Designing a minibinder against phosphoribosyl-ATP pyrophosphohydrolase

The target is phosphoribosyl-ATP pyrophosphohydrolase: MTDPKTLTSVAEFHKTFQHPILDQPTIPAEKRCELRVSLIAEELKELEEAIQNKDLVEIADALCDIQYVLSGAVLEFGLKDKFNALFEEVQRSNMSKACKSVKEAEETMKYYKEEKGVDSYYKEVDGLFLVFREGDNKTLKSIYYSPADLKSIIEQ

The starting binder is: QSLPEILFDPERILLKVAKLGRRYRHLAPLTPGQEDAFFARTTEQMFENMLAGAGLTGAPAGAIAEARAEFRALMRPEFEEIVAEVRAERARQ

Structure prediction before any mutation:
């Protein structure tokens, strides 16, 4: 799995200009943490202003700068070598809320009926199967949903 | 720790100079009067966003005024270099 260019390009920048890149997961000194938060916050305000001005070039510029300082934070928290795996684990967990097959959807519907007394139905959406509660159409999580485990990745 | 020590981190300043250059190039060519107005507006917006992002809008008004003036003084020579670079590039085209 290759690191994203949005991380490796910013790592090159930090290396060139001698900005922090830590090798191990770390919470830096309080003032460094405050700096990282403030950098992200100020670029978010720049995006807000660009949107208000209806200036698409400025919006794109602000989005690039948000990504730039976000990647800088990843480097300063010592997450360079783990961040791709961290993000993929979050993505896996989020996507596990949807059923991957008709079989999973039917098992999920059976669980809610038998264990919760809830009638449900499913719909196919882009090759996945979303289960909905009858009546209010609330999305029900697949019985194969599992939460992200970021701690094990950080500690590897 | 003073406002300049908090706000004028080398990484922040380097990125602000880069952004100033990109914004100027997006709008150029400008007249000298338009350049002055652009610089004043842009550095004011940058400073206010830096101050707010750092949670420092409640600092003493005098300290804020001094830091604002110092930021603009820091950015002025960088802007003059940007303008000179863009003018030289356009003259060759």

Every structure here, and every rise or fall in binding, is a computed prediction that no measurement has confirmed.

1. The first mutant makes two changes in the binder's helix 3, N49L and A54L, and predicted binding is weaker. In the parent sequence, Asn49 lies against target Lys45 and hydrogen-bonds to Glu46 and Glu49, while Ala54 just grazes target Ser38. Leucine cannot make those hydrogen bonds, which may matter, but the mutant has no reliable modelled placement to check. The parent stays.

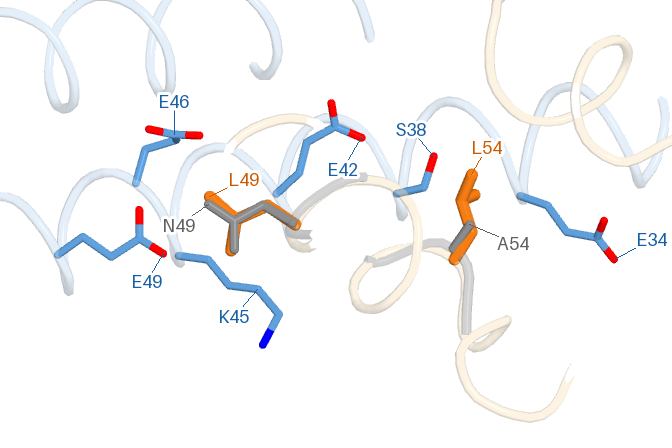
N49L and A54L laid onto the parent's pose near target Ser38, Lys45, Glu46 and Glu49, with old side chains gray, new ones orange and target residues blue. Dashes in these pictures mark polar contacts in a single prediction; the text goes by what most predictions agree on, which may be fewer bonds.

2. R12L, L14I and Q45R together are predicted to be harmful, so we drop them. The parent's Arg12, in helix 2, hydrogen-bonds to target Ser38, rests on Leu39 and forms a salt bridge with Glu42. Its Leu14 meets target Phe13 and Phe17, and its Gln45 hardly reaches the target. Losing the arginine's polar contacts is a plausible cause, though again the binder cannot be placed with confidence.

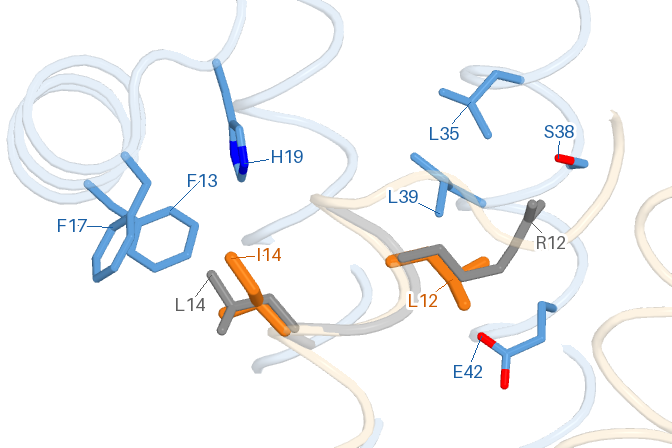
R12L and L14I near target Phe13, Phe17, Ser38, Leu39 and Glu42.

3. H26R, a single change in helix 2, gives a predicted gain. The histidine only leans on target Val57. Arginine keeps that contact and adds salt bridges to Glu58 and Asp61, although binder Arg23 no longer nestles against Glu58. A long, positive side chain seems well suited to this acidic patch, and the mutant becomes the parent sequence.

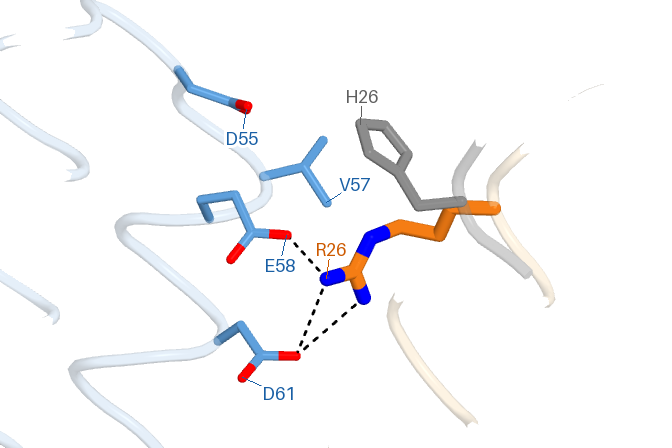
H26R beside target Val57, Glu58 and Asp61.

4. With R26F at the same position, predicted binding is weaker. Phenylalanine touches target Val57 and Asp61, but both of the arginine's salt bridges are gone. Taken with the histidine result, this suggests that charge matters more here than a ring's contact surface. We keep Arg26.

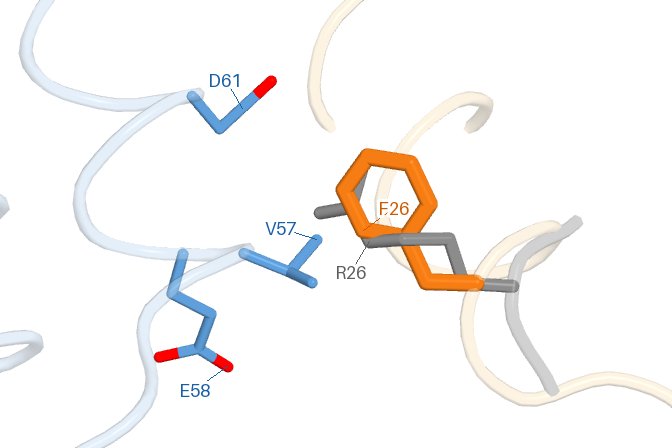
R26F beside target Val57, Glu58 and Asp61.

5. Next come D9Y, in the loop before helix 2, and A52Y, in helix 3, and the pair is predicted to be helpful. Tyr9 stays against target Leu35 but gives up the aspartate's salt bridge to Arg32. Binder Glu11 takes over that partner, leaving target His14 and Arg36. Tyr52 lies on target Lys45, as the alanine did. Larger side chains may cover Leu35 and Lys45 better, but we cannot divide the credit. Both go forward.

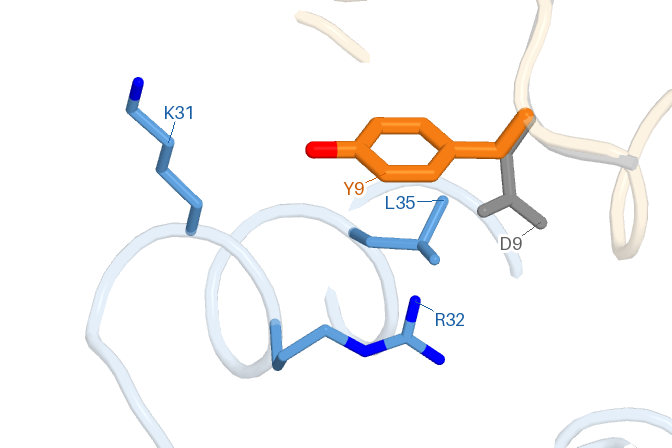
D9Y near target Lys31, Arg32 and Leu35.

6. Predicted binding is stronger with L14S, K16R, G53A and E80V. In helix 2, Arg16 retains the lysine's salt bridges to target Glu42 and Glu43 and adds Glu46. In helix 3, Ala53 settles against target Ala41 and Glu42, which glycine only brushed. Ser14 largely abandons the target's phenylalanines, binder Leu15 shifts from Phe13 and Tyr68 to Val69, and position 80 has no lasting contact. The gain may come from Arg16 and Ala53, though neither is tested alone. All four join the parent sequence.

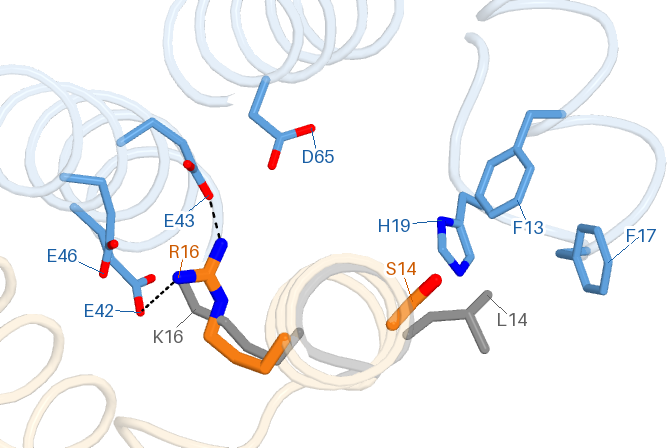
K16R and L14S near target Phe13, Phe17, Glu42, Glu43 and Glu46.

7. A54V, E78F and A84R bring a predicted gain and are carried forward. Val54 only skims target Ser38, just as alanine did. Positions 78 and 84, in helix 4, make no persistent contact with the target before or after. The contacts do not explain this result.

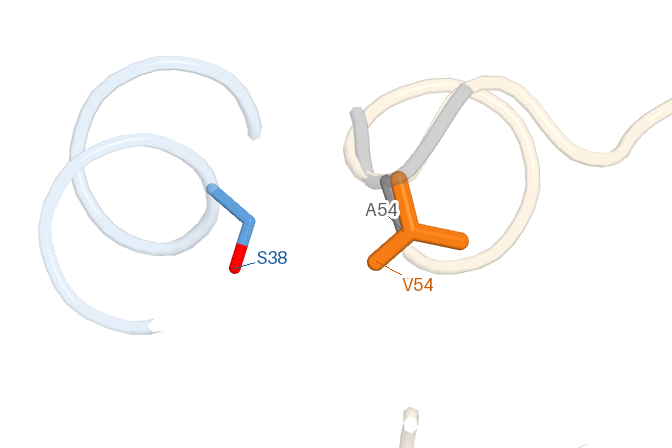
A54V beside target Ser38.

8. Q45H with Y52D is predicted to be harmless, leaving binding about the same. By now the parent's Gln45 hydrogen-bonds to target Glu46 and Glu49, and histidine keeps only the bond to Glu49. Asp52 loses the tyrosine's contact with target Lys45. These helix 3 contacts appear to have some slack, but with nothing gained, the parent stays.

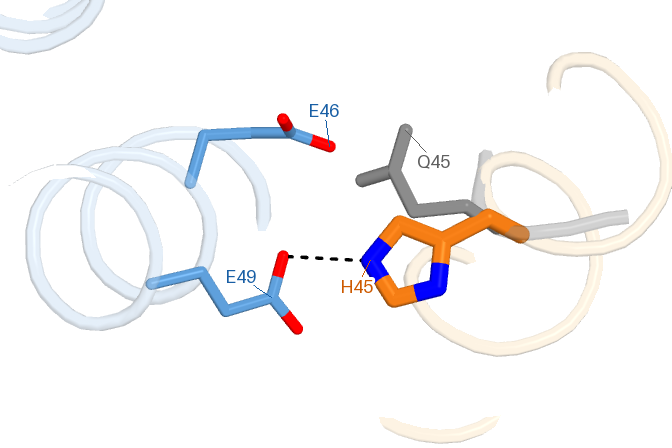
Q45H beside target Glu46 and Glu49.

9. R16F, R22H, R23Y and N49S produce a large predicted loss. The parent's three helix 2 arginines form salt bridges with target Glu42, Glu43, Glu46, Glu58, Asp61 and Asp65. His22 and Tyr23 offer hydrogen bonds instead, to Glu58 and Glu46 respectively, and Phe16 scarcely meets Glu42. Ser49 also loses the asparagine's hydrogen bonds. Stripping so much positive charge from opposite an acidic surface is the likely cause, and we discard the mutant.

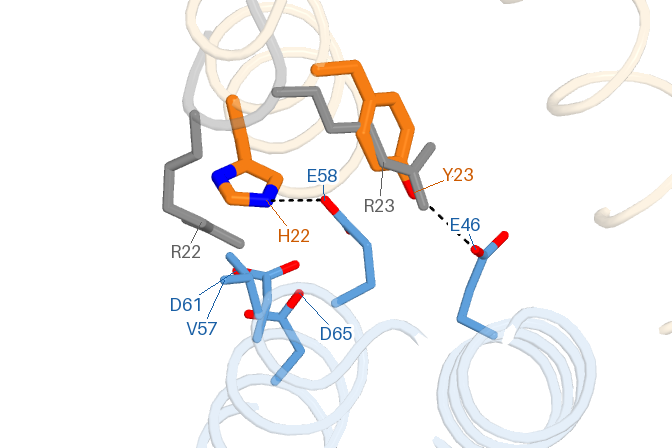
R22H and R23Y near target Glu46, Glu58, Asp61 and Asp65.

10. For Q45Y, N49D and Y52F, all in helix 3, predicted binding is weaker. Tyr45 loses the glutamine's hydrogen bonds to target Glu46 and Glu49, while Phe52 still rests on Lys45. Asp49 has nearly the shape of asparagine, but it puts a negative charge beside those two glutamates where a hydrogen-bond donor used to be. Repulsion probably adds to the cost of the lost bonds. None is kept.

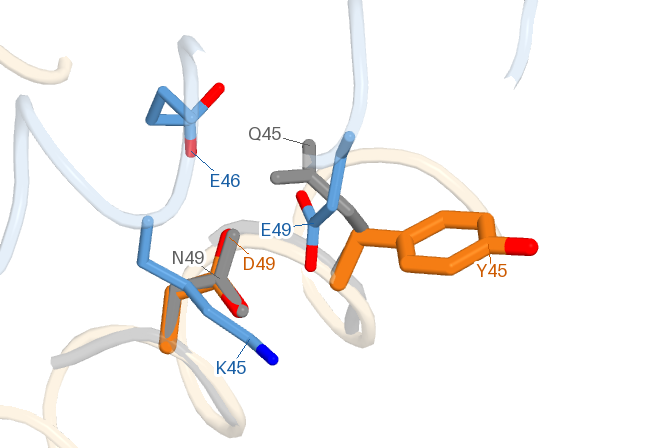
N49D and Q45Y near target Lys45, Glu46 and Glu49.

11. Q1M, E11D, R12Q and N49F are predicted to be very harmful. Met1 preserves the contact with target Lys31, and Asp11 those with His19 and Arg32. Gln12 still hydrogen-bonds to target Ser38 but has no salt bridge to Glu42, and Phe49 lies against Glu46 and Glu49 without hydrogen-bonding. Binder Arg16 also loses its bridge to Glu43. The missing polar contacts are the likeliest explanation, and the parent is unchanged.

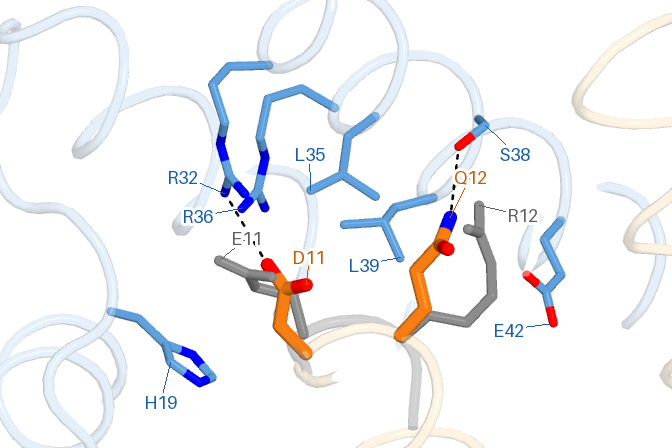
E11D and R12Q near target His19, Arg32, Ser38, Leu39 and Glu42.

12. Pairing E11D with R23T gives a predicted loss. Asp11 keeps the salt bridge to target Arg32 but touches Leu35 in place of His19. Threonine at 23 is short and neutral, and the arginine's bridges to target Glu46 and Glu58 disappear. Binder Lys19 now pairs with Glu46, letting go of Glu43 and Asp65. Either change could contribute, and we keep neither.

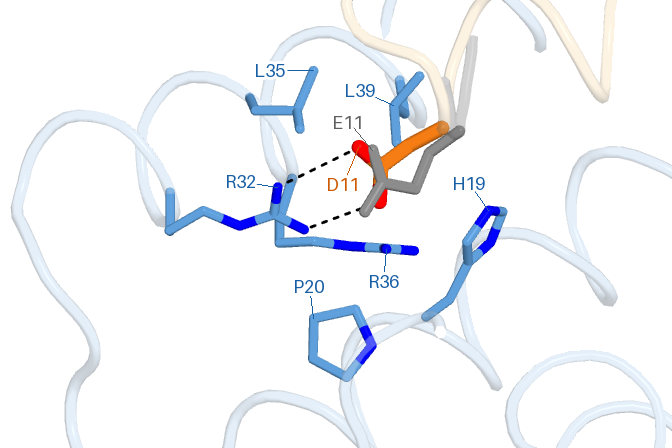
E11D near target His19, Arg32 and Leu35.

13. With E11L, R12L and R26H, predicted binding is far weaker. These changes remove the helix 2 side chains that form salt bridges with target Arg32, Glu42, Glu58 and Asp61. The mutant yields no trustworthy complex, so we can only infer that losing charge pairs at both ends of the helix is costly. The parent stands.

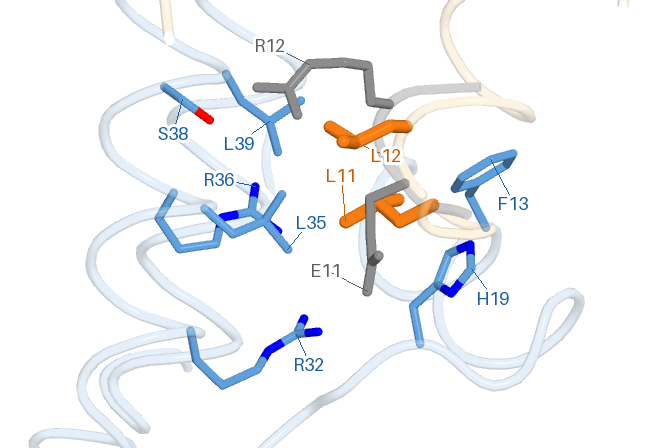
E11L and R12L near target His19, Arg32, Ser38 and Leu39.

14. R23V alone is predicted to be harmful. Valine makes only glancing contact with target Glu58, and the salt bridges to Glu46 and Glu58 are lost. Binder Lys19 again trades Glu43 and Asp65 for Glu46, just as it does with threonine at 23. So Arg23 seems both to supply its own charge pairs and to help keep Lys19 with its partners. We retain it.

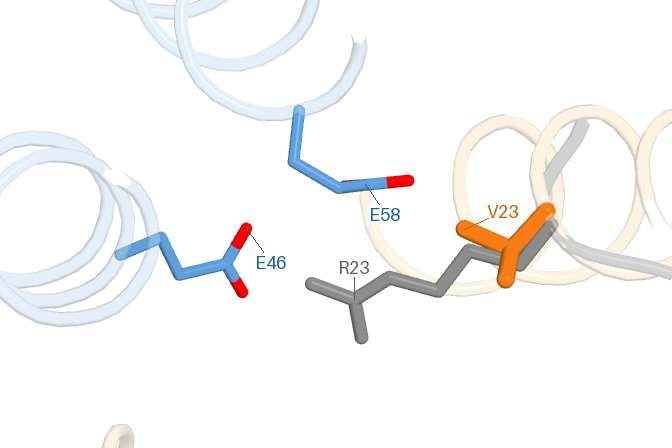
R23V beside target Glu46 and Glu58.

15. P10H and M50K lead to a large predicted loss. At the start of helix 2, His10 lies against target His19, which proline only grazed. In helix 3, Lys50 gains a salt bridge to target Glu42, which methionine hardly reached. Elsewhere, binder Glu11 switches from Arg32 to Arg36, and binder Gln1 and Leu15 lose Lys31 and Val69. The contacts do not account well for so large a loss; perhaps the proline or methionine supports the binder's own shape. Both changes are dropped.

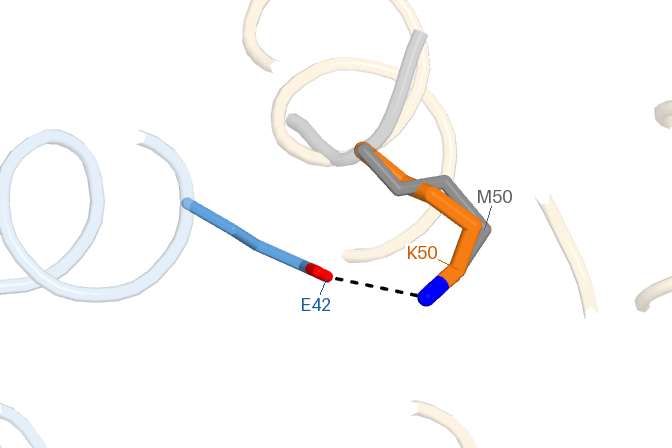
M50K beside target Glu42.

16. Predicted binding is much weaker with E11L, R23K, M50T and Y52D. Leu11 touches target His19 and Leu39 but cannot pair with Arg32. Lys23 holds target Glu58 without reaching Glu46. Thr50 gains a hydrogen bond to target Glu42 and Asp52 a salt bridge to Lys45, yet these evidently do not compensate. Y52D was tolerated alongside Q45H, so suspicion falls mainly on the other three. We stay with the parent.

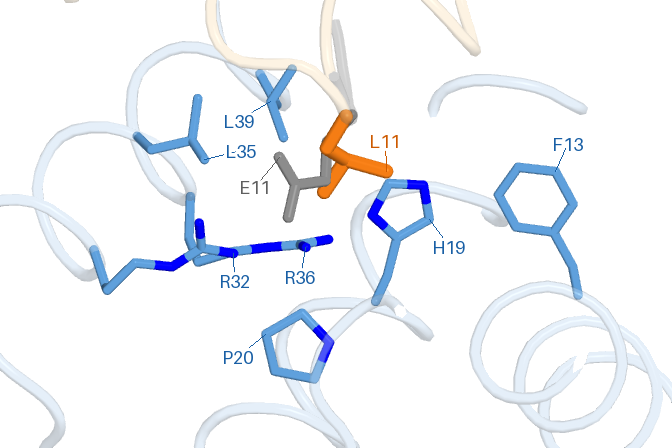
E11L near target His19, Arg32 and Leu39.

The best design is therefore mutant 7, with predicted binding far stronger than at the start and a confidently modelled interface. It carries D9Y, L14S, K16R, H26R, A52Y, G53A, A54V, E78F, E80V and A84R.

Its sequence is: QSLPEILFYPERISLRVAKLGRRYRRLAPLTPGQEDAFFARTTEQMFENMLYAVGLTGAPAGAIAEARAEFRALMRPFFVEIVREVRAERARQ

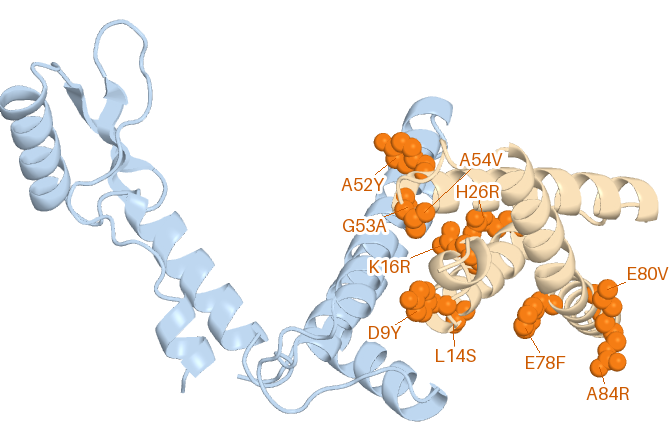
The final complex, with the target pale blue, the binder pale orange and the side chains that differ from the start as orange spheres.

So what does this target want? Above all, the predictions favor long, positive side chains along the binder's helix 2. Arg12, Arg16, Lys19, Arg22, Arg23 and Arg26 face an acidic stretch made of target Glu42, Glu43, Glu46, Glu58, Asp61 and Asp65. The evidence is cleanest at 23 and 26, where single changes favor arginine. Near the start of that helix the preferred charge reverses, with binder Glu11 meeting target Arg32.

On helix 3, the predictions favor neutral hydrogen-bond donors toward target Glu46 and Glu49, with asparagine at 49 and glutamine or perhaps histidine at 45. Close contacts complete the modelled interface: binder Tyr9 on Leu35, Leu15 on Val69, Ala53 on Ala41 and Glu42, and the more replaceable Tyr52 on Lys45.

The predictions argue against replacing the arginines with hydrophobic or short residues, and against putting an acid at 49. Every mutant that alters Pro10, Glu11, Arg12, Asn49 or Met50 also has weaker predicted binding, though always with other changes present. And as the mutants at position 50 show, an extra salt bridge or hydrogen bond does not guarantee a predicted gain.